A binder for this site on TPRKB, an EKC/KEOPS complex subunit from Folsomia candida, faces a mixed chemical problem: covering a largely helical, hydrophobic surface while accommodating the charged groups around it.

Target sequence: MDLQYSLVWEEENSLVRKLYRNVTNTTQLRKLIFSAKLPFTLLNPKLIVDQFQVSVAVTKALFNVKEATMTTRSFPTEILYSLSPSKNISESLNLFSAQDGDTDILIIGEKALWAKVGEQILGEEVNLDQLSTFTDIPLVKKVYQVGEEELASSSLLDAVVTRMACKEWTSSAVTMSSKPNANNNNKSTPS

Starting minibinder, 64 residues: MSEELKIAEAALLVPLIRGMRGGYIDDEKEEKIEKRIDKFKEKYGEDPEEAYEAAKEFLKERRR

In silico complex, binder last:
Amino acid sequence: MDLQYSLVWEEENSLVRKLYRNVTNTTQLRKLIFSAKLPFTLLNPKLIVDQFQVSVAVTKALFNVKEATMTTRSFPTEILYSLSPSKNISESLNLFSAQDGDTDILIIGEKALWAKVGEQILGEEVNLDQLSTFTDIPLVKKVYQVGEEELASSSLLDAVVTRMACKEWTSSAVTMSSKPNANNNNKSTPS
Amino acid sequence: MSEELKIAEAALLVPLIRGMRGGYIDDEKEEKIEKRIDKFKEKYGEDPEEAYEAAKEFLKERRR
Repeated sequence: MDLQYSLVWEEENSLVRKLYRNVTNTTQLRKLIFSAKLPFTLLNPKLIVDQFQVSVAVTKALFNVKEATMTTRSFPTEILYSLSPSKNISESLNLFSAQDGDTDILIIGEKALWAKVGEQILGEEVNLDQLSTFTDIPLVKKVYQVGEEELASSSLLDAVVTRMACKEWTSSAVTMSSKPNANNNNKSTPS
Repeated sequence: MSEELKIAEAALLVPLIRGMRGGYIDDEKEEKIEKRIDKFKEKYGEDPEEAYEAAKEFLKERRR
């Protein structure tokens, strides 16, 4: 609560974001974070298209912390819920949280407490600019229910962000997103 | 980071603004959304739709 709030408003760069591959102890990391109530979120990078998607989820969770309208009980889990297109909390956490046995993880949390977690990770840190190489595009399309008609006129990132923004406010607004600005999405030749 | 957070705030509002314009948002929810739009304008001095559209090119360039 206080830690989560201080992540938001006092220091813009107080959040750490780290990407790892070949992690061998994800189960133990999950247990550590849960049992010690550490302010970290372990993400499955397969469903993350771009760092901006994460920024939107963090921003959405921060709004809910500040306005006391969180759906979940903690800021780390609120980020997971905010990433999700589902209103079902358990489904959202299962989709976006790193699972036992996962070897690729994206971890987000309070920079000031990083030492409590970072040295425990048995894996290889990867530069965040490689994040897109971990993305499972077909899975993203399936989870966010993004159709090819929409992708002809908007980017996948725009479609994902739209679903994140609309989740609690509409039941059928998946096509209200902004018009595409470039190349019809990630199926185009890389620009 | 503060520029990216502003753009992320706008990205959360723009689909809702368009939904209200298209009649897809319940009347009871529109009041809450309008308050968030007002807070965005007070905080940044900008319209959320304009901020987001101007920033889309910036976001794509950062990826490349």

The binder's first helix lies along target F52, V56 and T59, its second meets target W169 and E67, and its third reaches target D50 and D158. All structures and binding outcomes here are computed, with no measurements behind them. Each trial alters the parent, the best design so far, and substitutions carry forward only when they improve on it.

## Trial 1: Position 32

Binder K32, in helix 2, rests against target W169. Should I prioritize K32->W when choosing which binders to make?

Result: No, predicted binding falls. The tryptophan reaches target F63 as well as W169, but binder L16, I25 and R36 lose contacts with target C166, T170 and E67, respectively. The bulky ring may unsettle its neighbours.

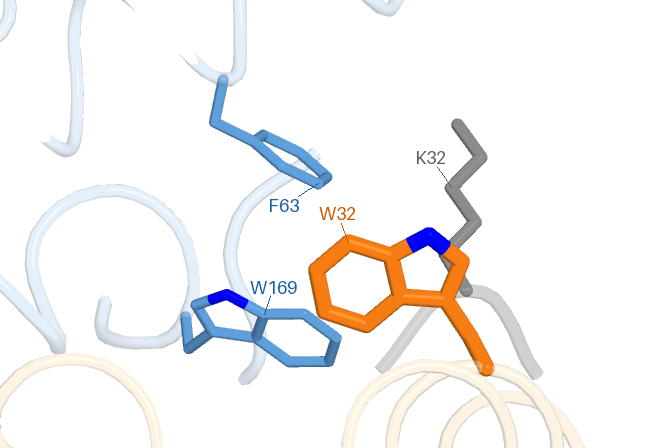
K32->W beside target F63 and W169, with the old side chain gray, the new one orange and target residues blue. Dashes in these pictures mark polar contacts in a single prediction; the text goes by what most predictions agree on, which may be fewer bonds.

## Trial 2: Position 18

Binder R18, in helix 1, only grazes target M176. How does R18->K alter recognition of the target?

Result: Predicted recognition is essentially unchanged. The lysine finds no lasting partner, suggesting that the arginine's contact contributes little.

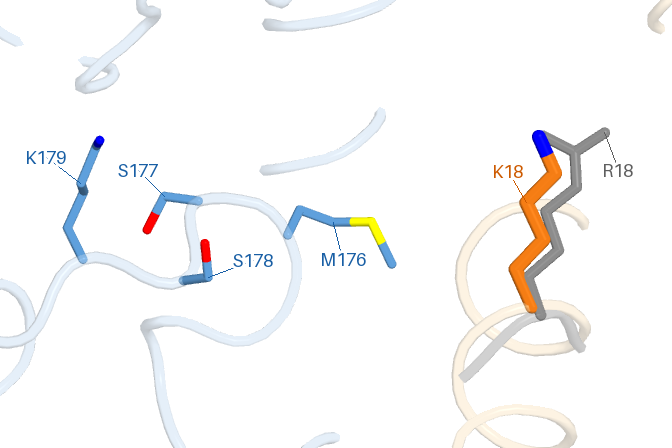
R18->K with target M176, S177, S178 and K179.

## Trial 3: Positions 43 and 52

Binder K43, in helix 2, has no stable target contact, while Y52, in helix 3, touches target F52 and hydrogen-bonds to target D158. Assume K43->E + Y52->R is introduced. Is binding predicted to drop?

Result: No, it is predicted to stay level. Binder R52 still touches target F52 and forms a salt bridge with D158, plausibly trading one polar interaction for another. Binder R36 loses its bridge to target E67 with no evident net cost.

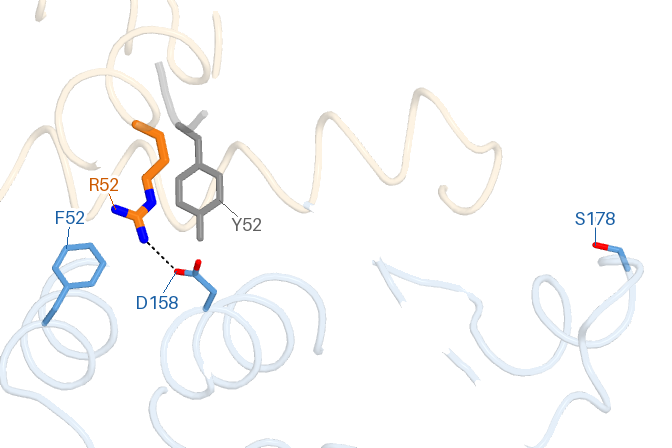
Y52->R with target F52, D158 and S178.

## Trial 4: Positions 18 and 36

Binder R18 brushes target M176, and R36, in helix 2, pairs with target E67 and leans on W169. Does R18->K + R36->K improve complementarity at the interface?

Result: No, modelled binding is about the same. Binder K18 has no stable contact and the binding position shifts, but K36 keeps both partners, probably because lysine also offers a positive charge on a long hydrocarbon stem.

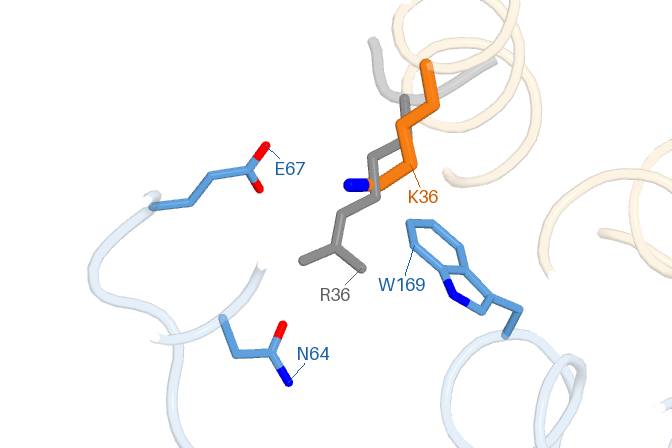
R36->K with target N64, E67 and W169.

## Trial 5: Position 7

Binder I7, in helix 1, sits against target F52. Does I7->Y compromise binding relative to the parent?

Result: No, it is a predicted improvement, and Y7 joins the parent. The tyrosine also meets target F52, and its ring may cover that aromatic side chain better. Binder E4 gains a salt bridge to target R17, which could contribute too.

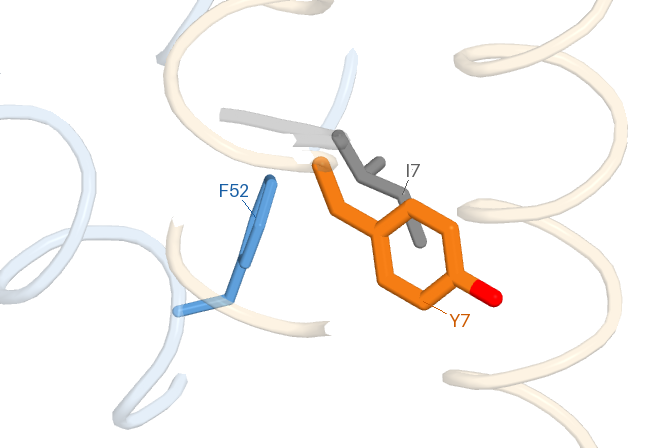
I7->Y with target F52.

## Trial 6: Positions 36 and 53

Binder R36 contacts target E67 and W169, while E53, in helix 3, has no regular partner. Should I prioritize R36->K + E53->K?

Result: There is no particular reason to, as predicted binding holds level. Binder K36 preserves both contacts and K53 stays unengaged, so the charge reversal probably matters little to the interface.

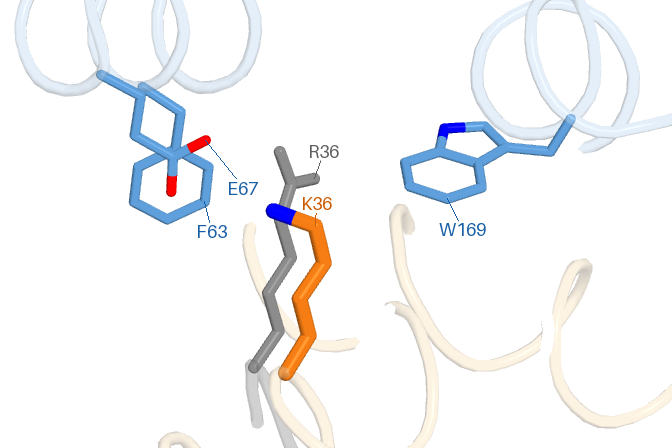
R36->K with target F63, E67 and W169.

## Trial 7: Positions 8 and 33

Binder A8, in helix 1, nestles against target S55, V56 and T59. Binder I33, in helix 2, touches target W169. How does A8->W + I33->W alter recognition?

Result: Predicted recognition becomes far worse. Binder W8 meets target W9, E12, S55 and T59, but W33 loses hold of target W169. The binder shifts, and its E4 parts from target R17 and S55. A tryptophan probably cannot fit the alanine's space, although either substitution could be responsible.

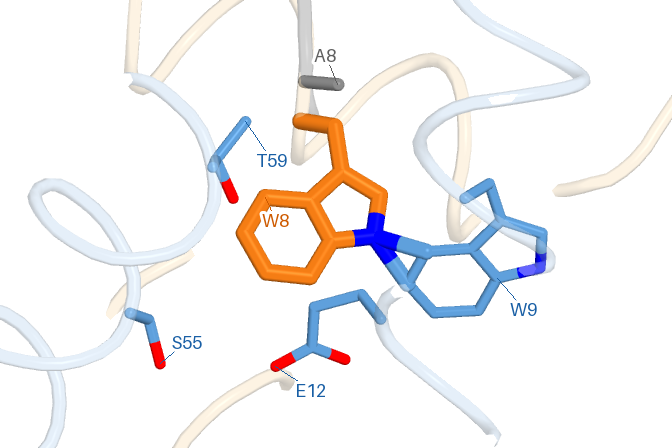
A8->W with target W9, E12, S55 and T59, the old binder overlaid on the new pose.

## Trial 8: Positions 24 and 27

Binder Y24, in a loop, touches target T175, while D27, in helix 2, makes no lasting contact. If Y24->L + D27->E is introduced, is binding predicted to drop?

Result: No, it is expected to stay level. Binder L24 touches target M176 instead and E27 remains free, suggesting that this part of the loop tolerates different contacts.

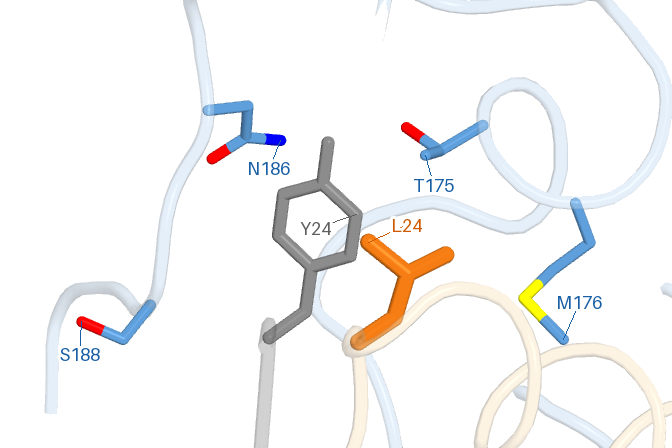
Y24->L with target T175, M176, N186 and S188.

## Trial 9: Positions 16 and 36

Binder L16, in helix 1, lies against target C166 and W169, and R36 engages target E67 and W169. Does L16->I + R36->Y improve complementarity?

Result: No, computed binding worsens. Binder I16 keeps target W169 but loses C166, while Y36 meets target F63 and W169 without the salt bridge. Isoleucine's branching near the backbone may fit poorly, though its effect cannot be separated from the tyrosine's.

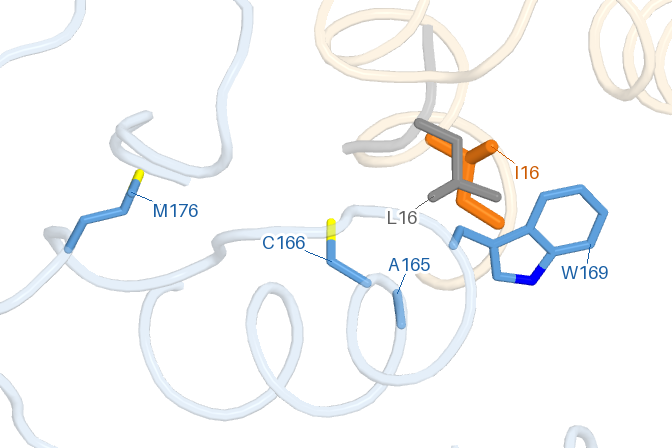
L16->I with target A165, C166, W169 and M176.

## Trial 10: Positions 16 and 29

Binder L16 spans target C166 and W169, and K29, in helix 2, also flanks that tryptophan. Does L16->M + K29->Y compromise binding relative to the parent?

Result: Yes, predicted binding suffers. Both new side chains touch target W169, but methionine, like isoleucine, misses target C166. Leucine's particular shape may matter here, although binder Y29 could also be at fault.

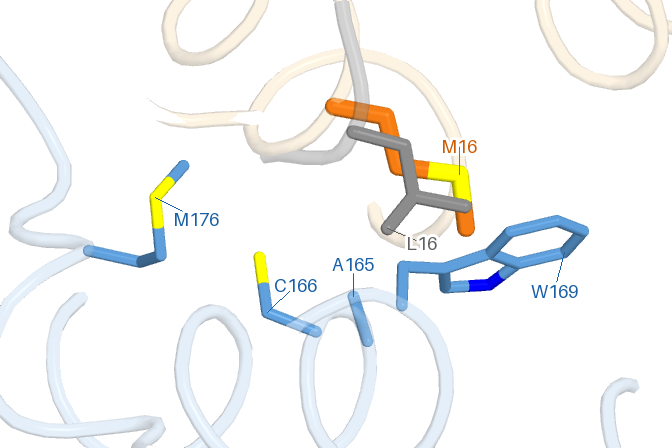
L16->M with target A165, C166, W169 and M176.

## Trial 11: Positions 5 and 25

Binder L5, in helix 1, skims target E10 and T59, and loop residue I25 skims target W169 and T170. Does L5->I + I25->V deserve priority?

Result: Not particularly, since predicted binding hardly moves. Binder I5 settles against target W9 and E10, while V25 has no persistent contact. These changes may be minor or may offset each other.

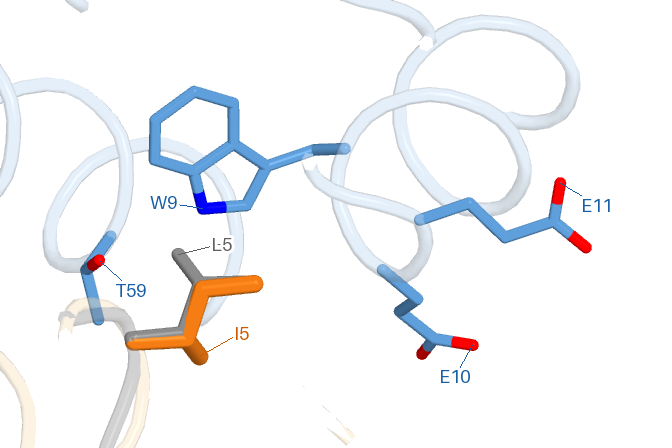
L5->I with target W9, E10, E11 and T59.

## Trial 12: Positions 5 and 59

Binder L5 lightly touches target E10 and T59, while L59, in helix 3, rests on target F52. How does L5->Q + L59->I alter recognition?

Result: Predicted recognition improves, and both substitutions join the parent. Binder Q5 only grazes target E10, whereas I59 keeps target F52 and adds L157. Wider hydrophobic coverage is a plausible reason, but neither substitution is tested alone. The gain comes despite binder E4 losing its bridge to target R17.

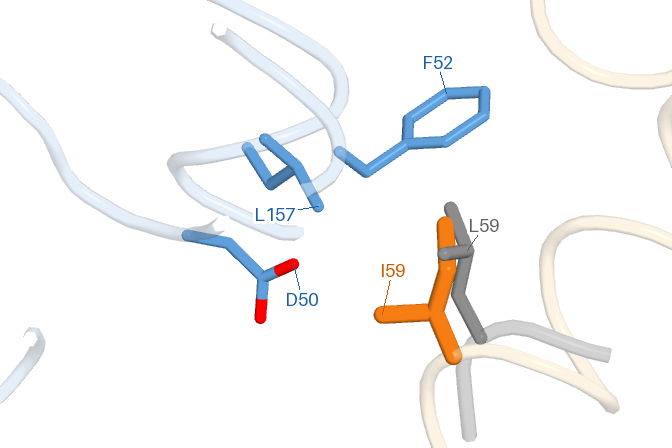
L59->I with target D50, F52 and L157.

## Trial 13: Position 36

In this parent, binder R36 touches target W169 without bridging to E67. Assuming R36->K is introduced, is binding predicted to drop?

Result: No, it is predicted to hold steady. The lysine keeps target W169 and restores the bridge to E67. That charge pair may add little because water competes for both groups.

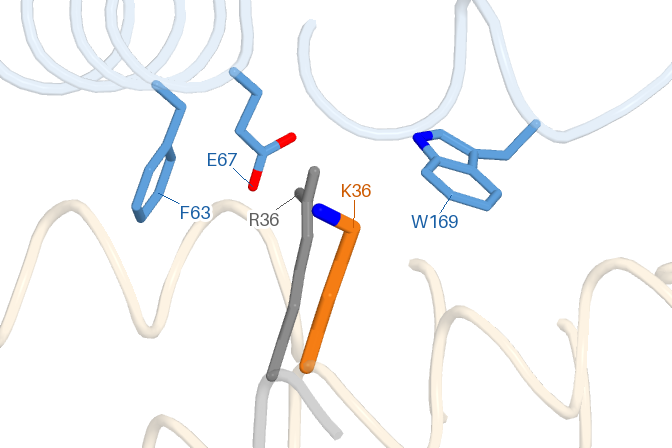
R36->K with target F63, E67 and W169.

## Trial 14: Positions 4 and 33

Binder E4, in helix 1, hydrogen-bonds to target S55, and I33 lies against target W169. Does E4->K + I33->M improve complementarity?

Result: No, modelled binding worsens. Binder M33 still touches target W169, but K4 has no stable partner. Lysine's side chain cannot accept a hydrogen bond as glutamate's does, and it may be repelled by target R17. The methionine could also contribute.

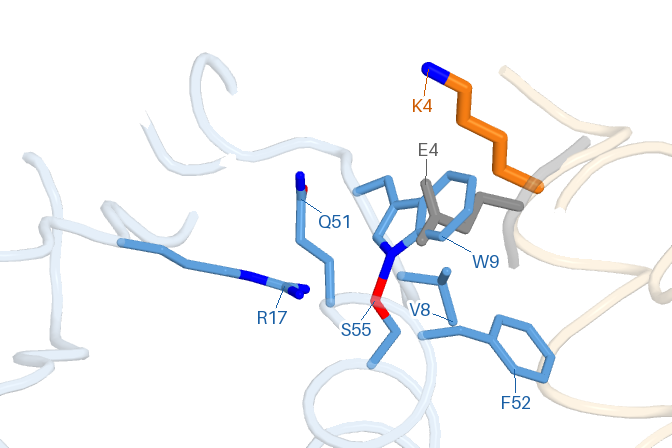
E4->K with target V8, W9, R17, Q51, F52 and S55.

## Trial 15: Position 24

Binder Y24 now shares a backbone-to-backbone hydrogen bond with target S171. Does Y24->L compromise binding relative to the parent?

Result: No, it is predicted to match the parent. The leucine contacts target V174 instead, again suggesting an adaptable loop position.

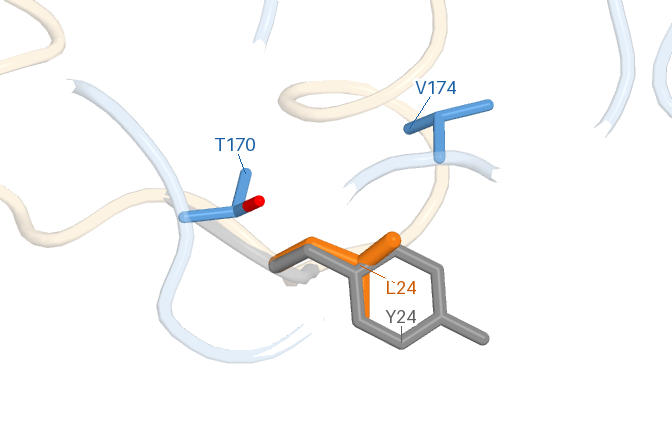
Y24->L with target T170 and V174, the old binder overlaid on the new pose.

## What does this target want from a binder?

The best design overall carries L5->Q + I7->Y + L59->I. It is predicted to bind better than the starting design, and its interface is modelled with confidence.

Final sequence: MSEEQKYAEAALLVPLIRGMRGGYIDDEKEEKIEKRIDKFKEKYGEDPEEAYEAAKEFIKERRR

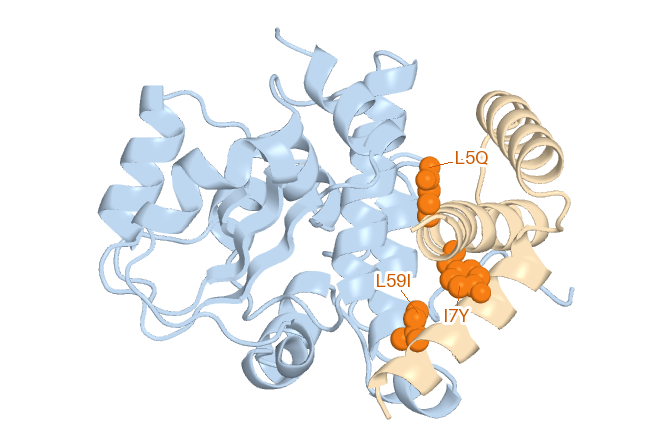
The final complex, with the target pale blue, the binder pale orange and side chains that differ from the start as orange spheres.

The predictions favor closely fitted hydrophobic cover around two target aromatics. Target F52 takes a ring at binder position 7, with A11 and I59 alongside, the latter also reaching target L157. Target W169 is surrounded by binder L16, I25 and I33 and the long side chains of K29, K32 and R36. Between these patches, binder A8, L12 and P15 cover the surface around target V56, T59 and A165.

On the polar side, the favored design keeps a hydrogen-bond acceptor at binder position 4 for target S55, a donor at position 52 for target D158, and arginines at 62 and 63 for target D50. Binder positions 18 and 36 accept lysine or arginine, and position 24 accepts leucine or tyrosine.

The predictions argue against tryptophan at binder position 32. They also caution against tryptophans at 8 and 33, replacing L16, and reversing the charge of E4, though these warnings rest on paired substitutions.